Interviewer: What is the target?

Designer: It is an Hsp20/alpha crystallin family protein from Alkalihalobacterium, possibly just one domain of it. The binder is a helical minibinder of 93 residues.

Interviewer: The target sequence is: MNKQGTTTNWNRSVQDLLGEDFSIEFPGLMKNQTEVPVNMYESGKELICVFSLPGLHVEDVDIYVEQNIIELRGTLQVTDHDFRLVQEGILQGPIKRTIELPYPVKDDDVQYSYNSGLLTVYLQRMPRFKQKKHQHK

The binder starts as: SMLEFIARYLARQVRAGAGYVRRAFPYLSRRVRRVLRRLLRGEPASIAELRRVVREVRENRSRLSRPAIRGIYYAVMIALAQAELRREAARRQ

Backbone model:
């Protein structure tokens, strides 16, 4: 069993126990994990990914990079103290966003910043000579 | 793991809703109240106990506030997550 298997097992247990009550009471929970908006920009040898993540607990964010894949994990929290929730439309809760990049990037020089609800990730393009050595006999 | 992130979020929600859950106790059986007190302390519960909790919430839905229903269901969801994480940890030994 792998890491994705535990989340699938949990989801199945929740569905078995709560059924339709899950959709009724938590309409936004887990719904938007694949829909975190992202823009990509290039500047020289940098690839810059900007994610829309209002409410992100930046102290808990994890960014994983391998070749041409970036995966972001974190938690979004919108405060609703003292007020009754009437409609929920903003992405909320635990998120995972995986994106295929246009080319491989270095995994040891990943920098990021968070401002105004935007997580900006700075990636460095992998030099071509390392890619060609993989093909050499 | 992603389930660990989910569990952390659920734990925060259980803490935030604990007052609403406790205010629901007069409408729930002693057996369910005992299960919920254990869940609010982060203690495990069996599937049968969790099923009873959900059944009583449904039976008393008209008497329970929406925040109380959500708080109880958050407690059920984290109990399921913790059980799965424990099974994963045991499998790796």
């Amino acid at each position: 069993m792998n890491k994705q298997g535990t989340t699938t097992n949990w989801n199945r247990s929740v569905q078995d126990l709560l059924g339709e009550d899950f959709s009724i009471e938590f309409p936004g929970l887990m719904k938007n994990q694949t829909e975190v908006p992202v823009n990509m920009y290039e500047s020289g040898k940098e690839l810059i990914c900007v994610f829309s993540l209002p409410g992100l607990h930046v102290e808990d964010v994890d960014i994983y990079v391998e070749q041409n894949i970036i995966e972001l994990r974190g938690t979004l929290q919108v405060t609703d103290h003292d007020f009754r929730l009437v409609q929920e439309g903003i992405l909320q809760g635990p998120i995972k966003r995986t994106i295929e990049l246009p080319y491989p990037v270095k995994d040891d020089d990943v920098q990021y910043s968070y401002n105004s609800g935007l997580l900006t990730v700075y990636l460095q393009r992998m030099p071509r000579f390392k890619q060609k050595k993989h093909q050499h006999k | 793991s992603m389930l660990e992130f989910i569990a952390r979020y659920l734990a925060r929600q259980v803490r935030a809703g604990a007052g609403y859950v406790r205010r629901a106790f007069p409408y729930l059986s002693r057996r369910v109240r005992r299960v919920l007190r254990r869940l609010l302390r982060g203690e495990p519960a069996s599937i049968a106990e969790l099923r009873r909790v959900v059944r009583e919430v449904r039976e008393n839905r008209s008497r329970l506030s929406r925040p109380a229903i959500r708080g109880i269901y958050y407690a059920v969801m984290i109990a399921l997550a913790q059980a799965e994480l424990r099974r994963e940890a045991a499998r790796r030994q």

Where do they meet?

Designer: The binder's fourth helix lies against a helical part of the target that includes Trp10, Val14 and Phe26. Its third helix faces the target's Leu17, Leu18 and Asp21, while its first reaches the strands around Gly74 and Pro94. All the structures here are modeled, so every effect on binding is a prediction rather than a measurement.

Interviewer: What does A16I do in the binder's first helix?

Designer: Computed binding is essentially unchanged. Ala16 has no consistent partner, whereas the longer isoleucine reaches the target's loop at Asp80. That contact alone seems worth little, and the starting design remains the parent sequence.

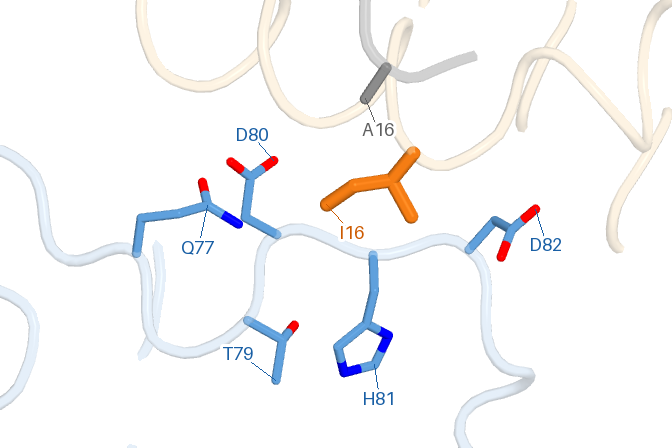
A16I beside target Asp80 and His81, with the old side chain gray, the new one orange and target residues blue, as in all the close-ups. Dashes in these pictures mark polar contacts in a single prediction; a bond that most other predictions lack is treated as absent in the text.

Interviewer: What about M77E/E84R/R91Y in the fourth helix?

Designer: That design scores far below the parent sequence. Met77 nestles among the target's Trp10, Val14, Leu18, Phe22 and Phe26. In the variant the binder sits differently: Glu77 pairs with target Arg73 and Lys96, Arg84 trades Thr6 and Asn9 for Leu17, and position 91 still has no partner. A charge probably suits that hydrophobic patch poorly, though the mutations aren't tested separately.

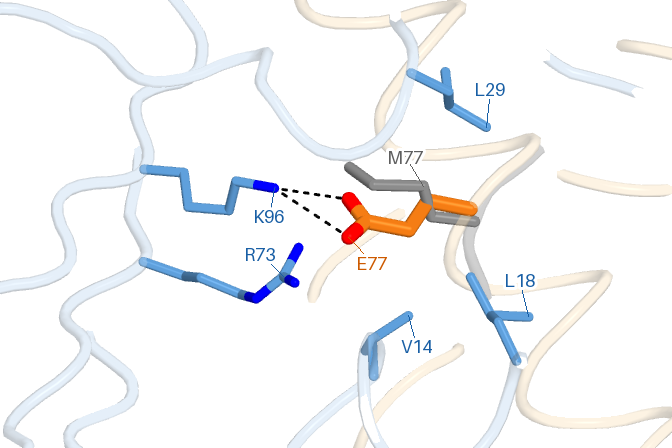
M77E with target Val14, Leu29, Arg73 and Lys96, the old binder overlaid on the new pose.

Interviewer: How does Y9F/Q13T fare?

Designer: It is predicted to destabilize the complex. Tyr9 rests against the target's Leu29, Thr75, Gly93 and Pro94 and hydrogen-bonds to Gln92, while Phe9 only grazes Thr75. Thr13 loses the glutamine's hydrogen bond to target Gln77. The binder's Met2 also leaves Pro94 and Ile95, suggesting that the first helix loosens.

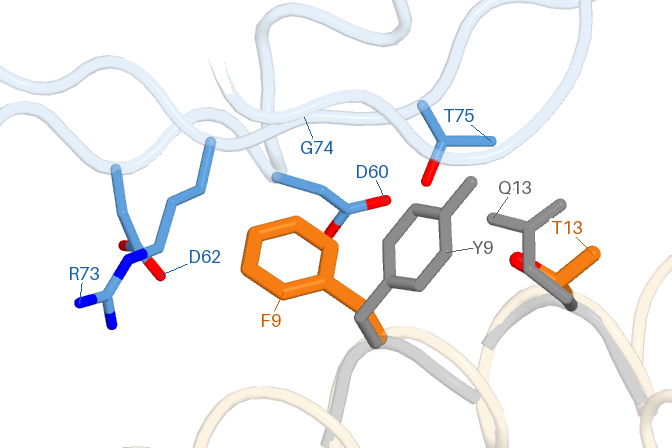
Y9F/Q13T near target Arg73, Gly74 and Thr75, the old binder overlaid on the new pose.

Interviewer: And Q13L by itself?

Designer: Computed binding goes down. Leucine cannot make the hydrogen bond to target Gln77 and finds no replacement contact. Nearby, the binder's Phe5 loses Asp62 and Arg73, and Tyr9 loses Leu29. Giving up a partner here without gaining another appears costly.

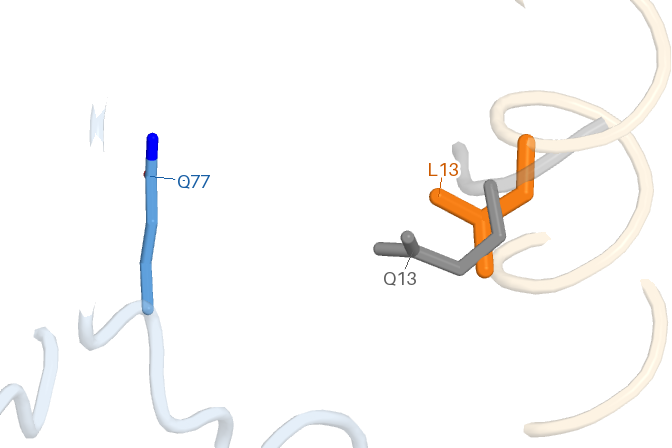
Q13L next to target Gln77.

Interviewer: What happens with M2E/L80I?

Designer: The design scores level with the parent sequence, which stays. Met2 lies along the target's Pro94, Ile95 and Lys96, whereas Glu2 forms a salt bridge with Lys96 and touches Thr7. Ile80 keeps Ser13 and Val14 but swaps Leu17 for Trp10. These gains and losses may simply cancel.

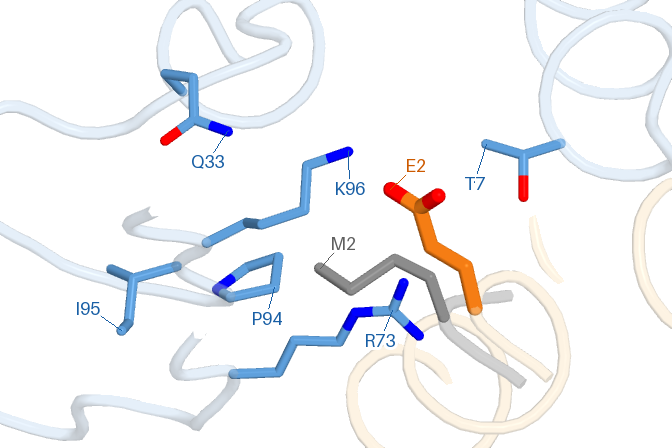
M2E with target Thr7, Pro94, Ile95 and Lys96.

Interviewer: Does Y74W make a difference?

Designer: It has no clear effect on predicted binding and isn't kept. Tryptophan retains the tyrosine's contact with target Phe26, and its larger ring also reaches Leu29. Elsewhere, the binder's Tyr9 loses its hydrogen bond to Gln92. Either aromatic side chain seems to fit.

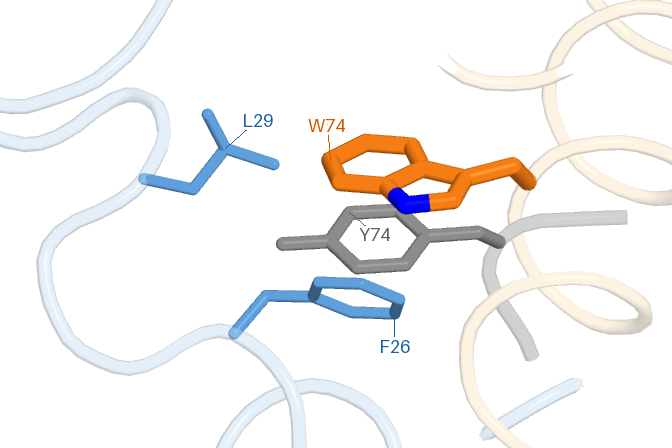
Y74W beside target Phe26 and Leu29.

Interviewer: How about F5L/I69W?

Designer: This pair is predicted to stabilize the complex, and it becomes the parent sequence. Leu5 keeps the target's Arg73 and Gly74, exchanging Asp62 for Asp60 and Thr75. Trp69 leans on Glu25, as isoleucine does, and the binder's Arg12 gains a salt bridge with Glu59. Leucine may fit the strand surface better than a rigid ring, but neither mutation can take the credit alone.

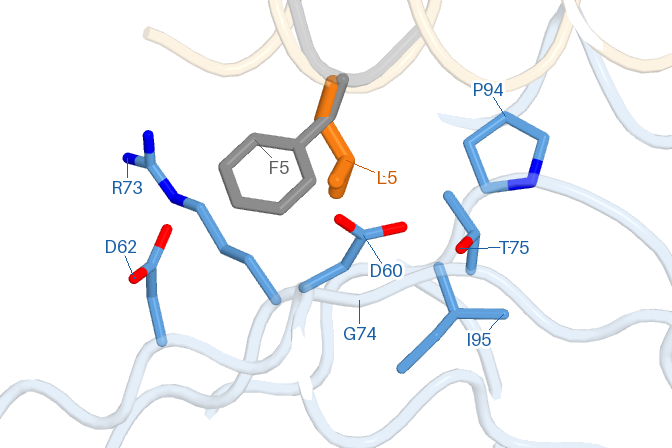
F5L against target Asp60, Arg73, Gly74 and Thr75.

Interviewer: What comes of P67E/L80A?

Designer: It scores below the new parent sequence. Pro67, in the fourth helix, touches the target's Asp82, while glutamate only skims that loop and may be repelled by the aspartate. Ala80 gives up the leucine's close contact with Ser13 and Val14. This design can't tell us which change matters.

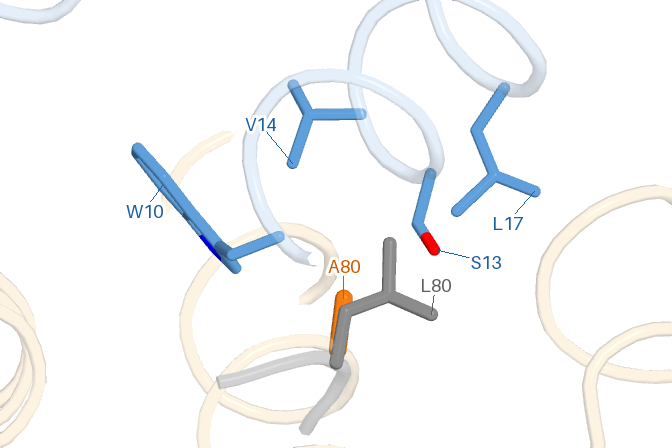
L80A facing target Trp10, Ser13, Val14 and Leu17.

Interviewer: And shortening an acidic side chain, with E84D?

Designer: Computed binding holds steady, so the parent sequence stays. Glu84 touches the target's Thr6 and hydrogen-bonds to Asn9, whereas aspartate bonds to the backbone of Trp10. One polar contact apparently substitutes for the other.

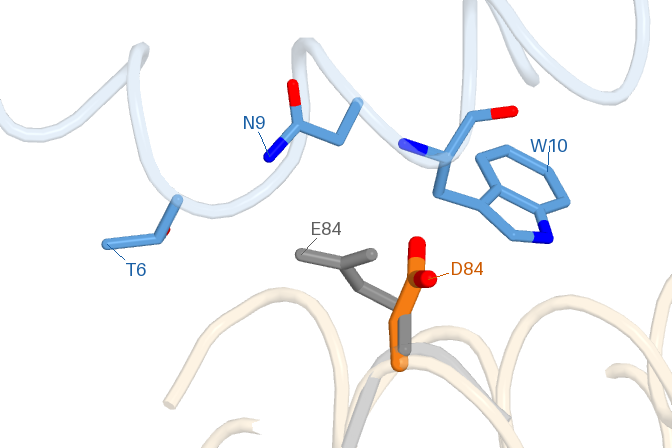
E84D with target Thr6, Asn9 and Trp10.

Interviewer: What does R58M do in the third helix?

Designer: Computed binding drops sharply. Arg58 forms a salt bridge with the target's Asp21 and a hydrogen bond to the backbone of Leu18. Methionine is long too, but it has neither the charge nor the donors and makes no lasting contact. The binder's Arg61 also loses Asp21, so Arg58 probably anchors this polar cluster.

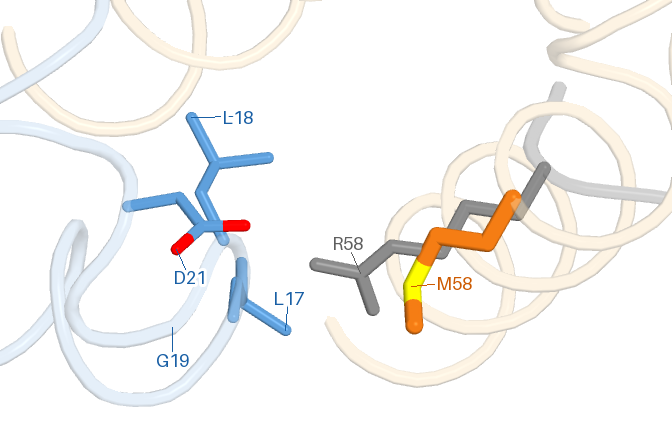
R58M near target Leu18, Gly19 and Asp21.

Interviewer: Where does R61V/L80K land?

Designer: It lands far below the parent sequence in predicted binding. The model finds no reliable placement for the binder, so there are no new contacts to interpret. Valine cannot keep Arg61's salt bridge to target Asp21, and lysine brings a charge to where Leu80 meets Ser13 and Val14. Either could be responsible.

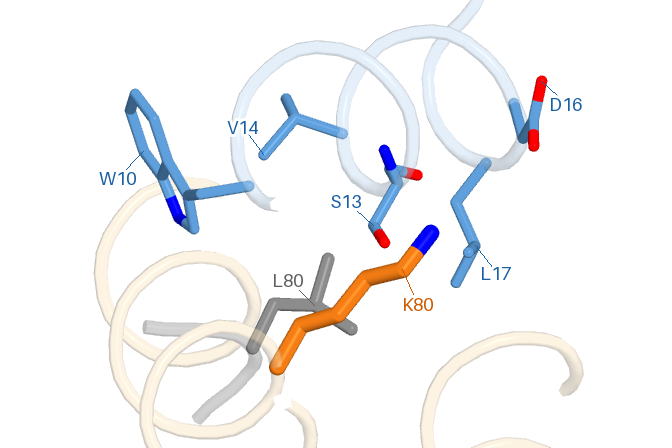
L80K near target Trp10, Ser13, Val14 and Leu17, the variant overlaid on the earlier design's pose.

Interviewer: What about M77L/L80A?

Designer: The two together leave computed binding about where it is, and they aren't adopted. Leu77 keeps the methionine's backbone hydrogen bond to target Trp10 and most of its hydrophobic neighbors, losing only Leu29. Ala80 makes just glancing contact. Leucine seems an adequate substitute in the hydrophobic patch.

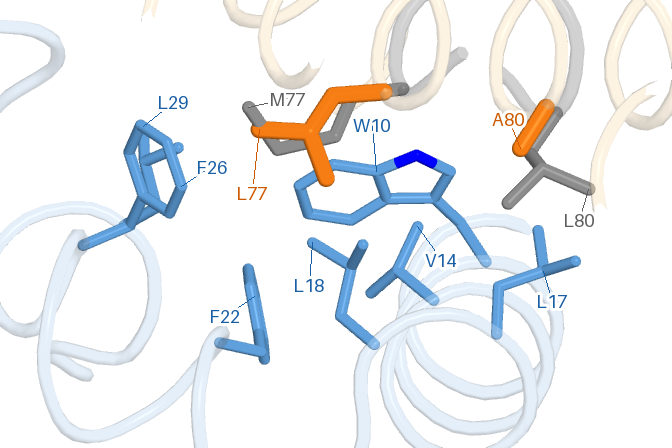
M77L/L80A with target Trp10, Val14, Leu17, Phe22 and Phe26.

Interviewer: And L3H/L80N?

Designer: That design is predicted to destabilize the complex severely. Leu3 sits against the target's Thr6 and Trp10, but histidine hardly reaches the surface. Asn80 hydrogen-bonds to Ser13 and touches Leu17, yet the binder's Met77 loses its backbone bond to Trp10, and Ala81 loses Trp10 too. I infer that added polarity around this tryptophan is unwelcome, without knowing which mutation is to blame.

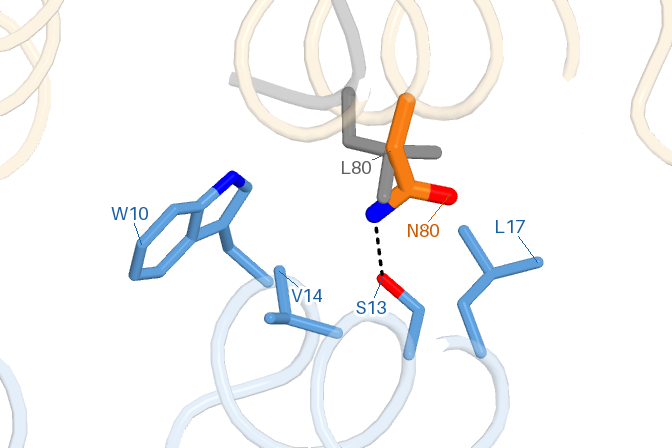
L80N with target Trp10, Ser13, Val14 and Leu17.

Interviewer: How does P67E/Y74N/E84Q compare?

Designer: It scores below the parent sequence. Glu67 loses the proline's contact with target Asp82, Asn74 lacks the ring that meets Phe26, and Gln84 only brushes Thr6 and Asn9, without the hydrogen bond. The fourth helix loses contact at each changed position, so the cost may be shared.

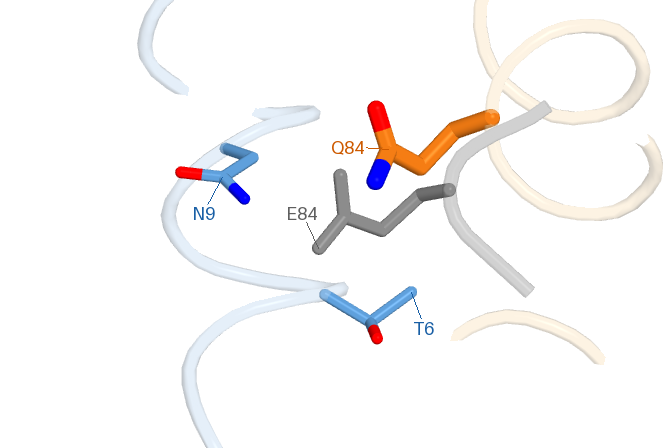
E84Q beside target Thr6 and Asn9.

Interviewer: What happens with Q13M/A16I/M77L?

Designer: Computed binding goes up, and this becomes the parent sequence. Met13 gives up the hydrogen bond to target Gln77 but, unlike leucine there, finds another partner in Asp82. Ile16 meets Asp80 and His81 on the same loop. Leu77 holds Trp10, Val14, Phe22 and Phe26, while losing Leu18 and Leu29. Since A16I alone is neutral, positions 13 and 16 may work together, though M77L could also contribute.

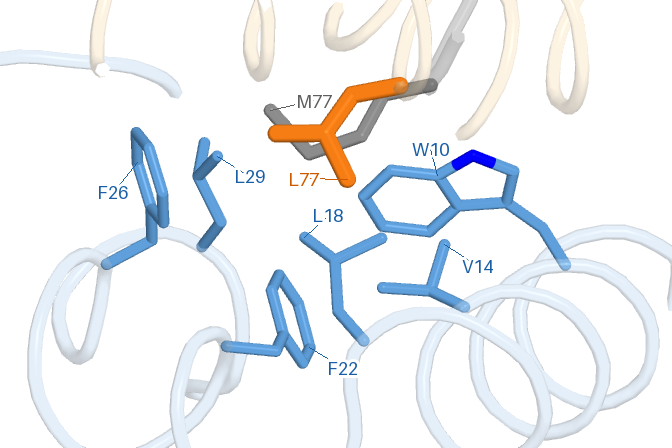
M77L among target Trp10, Val14, Phe22 and Phe26.

Interviewer: What is the effect of R8E/L50M/R58Y?

Designer: Predicted binding falls steeply. Glu8, in the first helix, loses the arginine's salt bridge to target Asp60 and presents a like charge instead. Tyr58 loses both Asp21 and the Leu18 backbone, while position 50 only grazes Leu17 before and after. The missing arginines are the likely cause, in line with R58M.

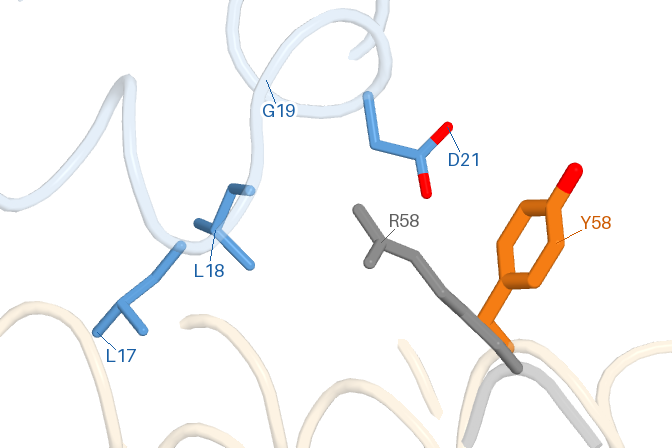
R58Y near target Leu18, Gly19 and Asp21.

Interviewer: And L80A on its own?

Designer: It scores above the parent sequence and takes its place. The contacts don't explain why: alanine has only faint contact with the target's Trp10, Val14 and Leu17, where leucine rests on Ser13 and Val14, and the binder's Val54 loses Leu17. Alanine does favor helices, but the earlier designs containing it show no gain, so the benefit may depend on the surrounding sequence.

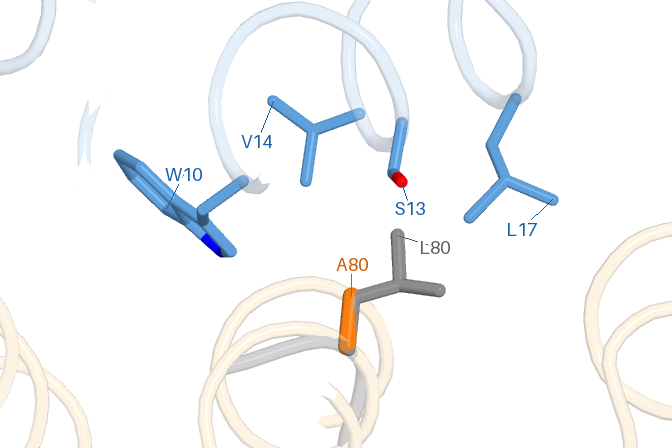
L80A opposite target Trp10, Ser13, Val14 and Leu17.

Interviewer: What does R8Y do?

Designer: The model predicts a strongly destabilized complex. Tyrosine still touches the target's Asp60 but cannot form the arginine's salt bridge. The binder's Arg12 also loses its bonds to Asp60 and Thr75, turning to Gln77 instead. Together with the design containing R8E, this suggests that position 8 needs its positive charge.

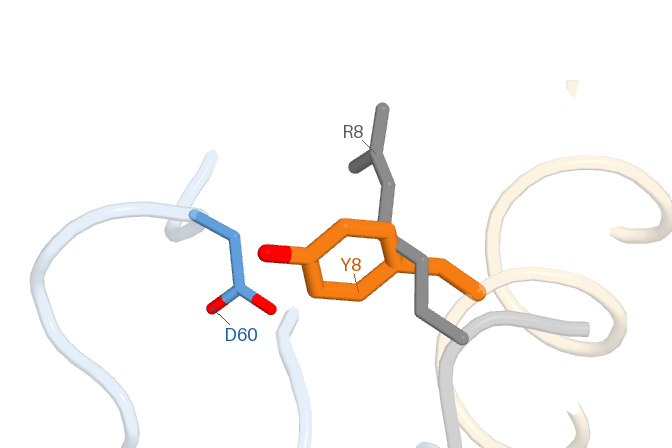
R8Y beside target Asp60.

Interviewer: And Y9F by itself?

Designer: Computed binding goes down, so tyrosine stays. Phenylalanine keeps the target's Leu29, Gly93 and Pro94 and even adds Gln92. Tyr9 has no hydrogen bond to lose in this parent sequence, so the local contacts don't account for the drop. Elsewhere, the binder's Leu5 loses Thr75, Arg51 loses Leu17 and Tyr74 loses Asp82, which might reflect a small shift.

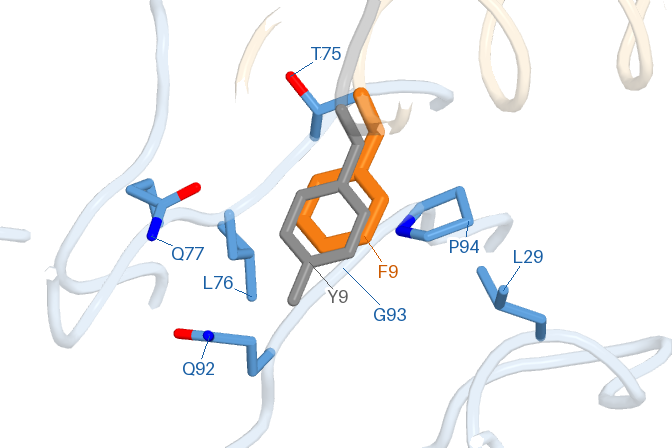
Y9F with target Leu29, Gln92, Gly93 and Pro94.

Interviewer: Which design is best overall?

Designer: The one carrying F5L/Q13M/A16I/I69W/M77L/L80A. It scores far above the starting design, and its interface is modeled with confidence.

Its sequence is: SMLELIARYLARMVRIGAGYVRRAFPYLSRRVRRVLRRLLRGEPASIAELRRVVREVRENRSRLSRPAWRGIYYAVLIAAAQAELRREAARRQ

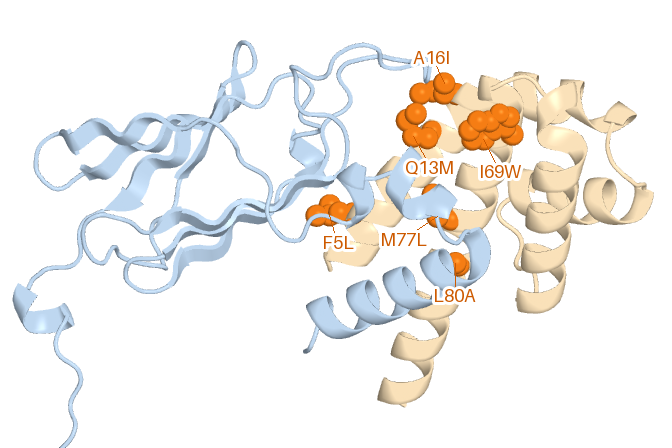
The whole final complex, with the target pale blue, the binder pale orange and the side chains that differ from the start as orange spheres.

Interviewer: So what does this target want from a binder?

Designer: The predictions favor a hydrophobic center with positive charges around it. At the center, leucine or methionine at binder position 77 meets the target's Trp10, Val14, Phe22 and Phe26. The best design supports it with Leu3 against Trp10, and with Tyr73 and Tyr74 against Phe26. Position 80 can be small, and alanine does best there in the final background.

Around that center, the clearest preferences are the binder's Arg58, for target Asp21 and the Leu18 backbone, and Arg8, for target Asp60. The binder's Arg61 and Arg12 reinforce those same acidic sites. Tyrosine is favored over phenylalanine at position 9, and either acidic residue serves at 84. Leu5 with Trp69, and Met13 with Ile16 and Leu77, are supported as groups.

The predictions argue against replacing Arg8 or Arg58, and against a residue at 13 that finds no partner. Charged or polar side chains at 3, 77 and 80 also look risky, although that evidence comes from combined mutations.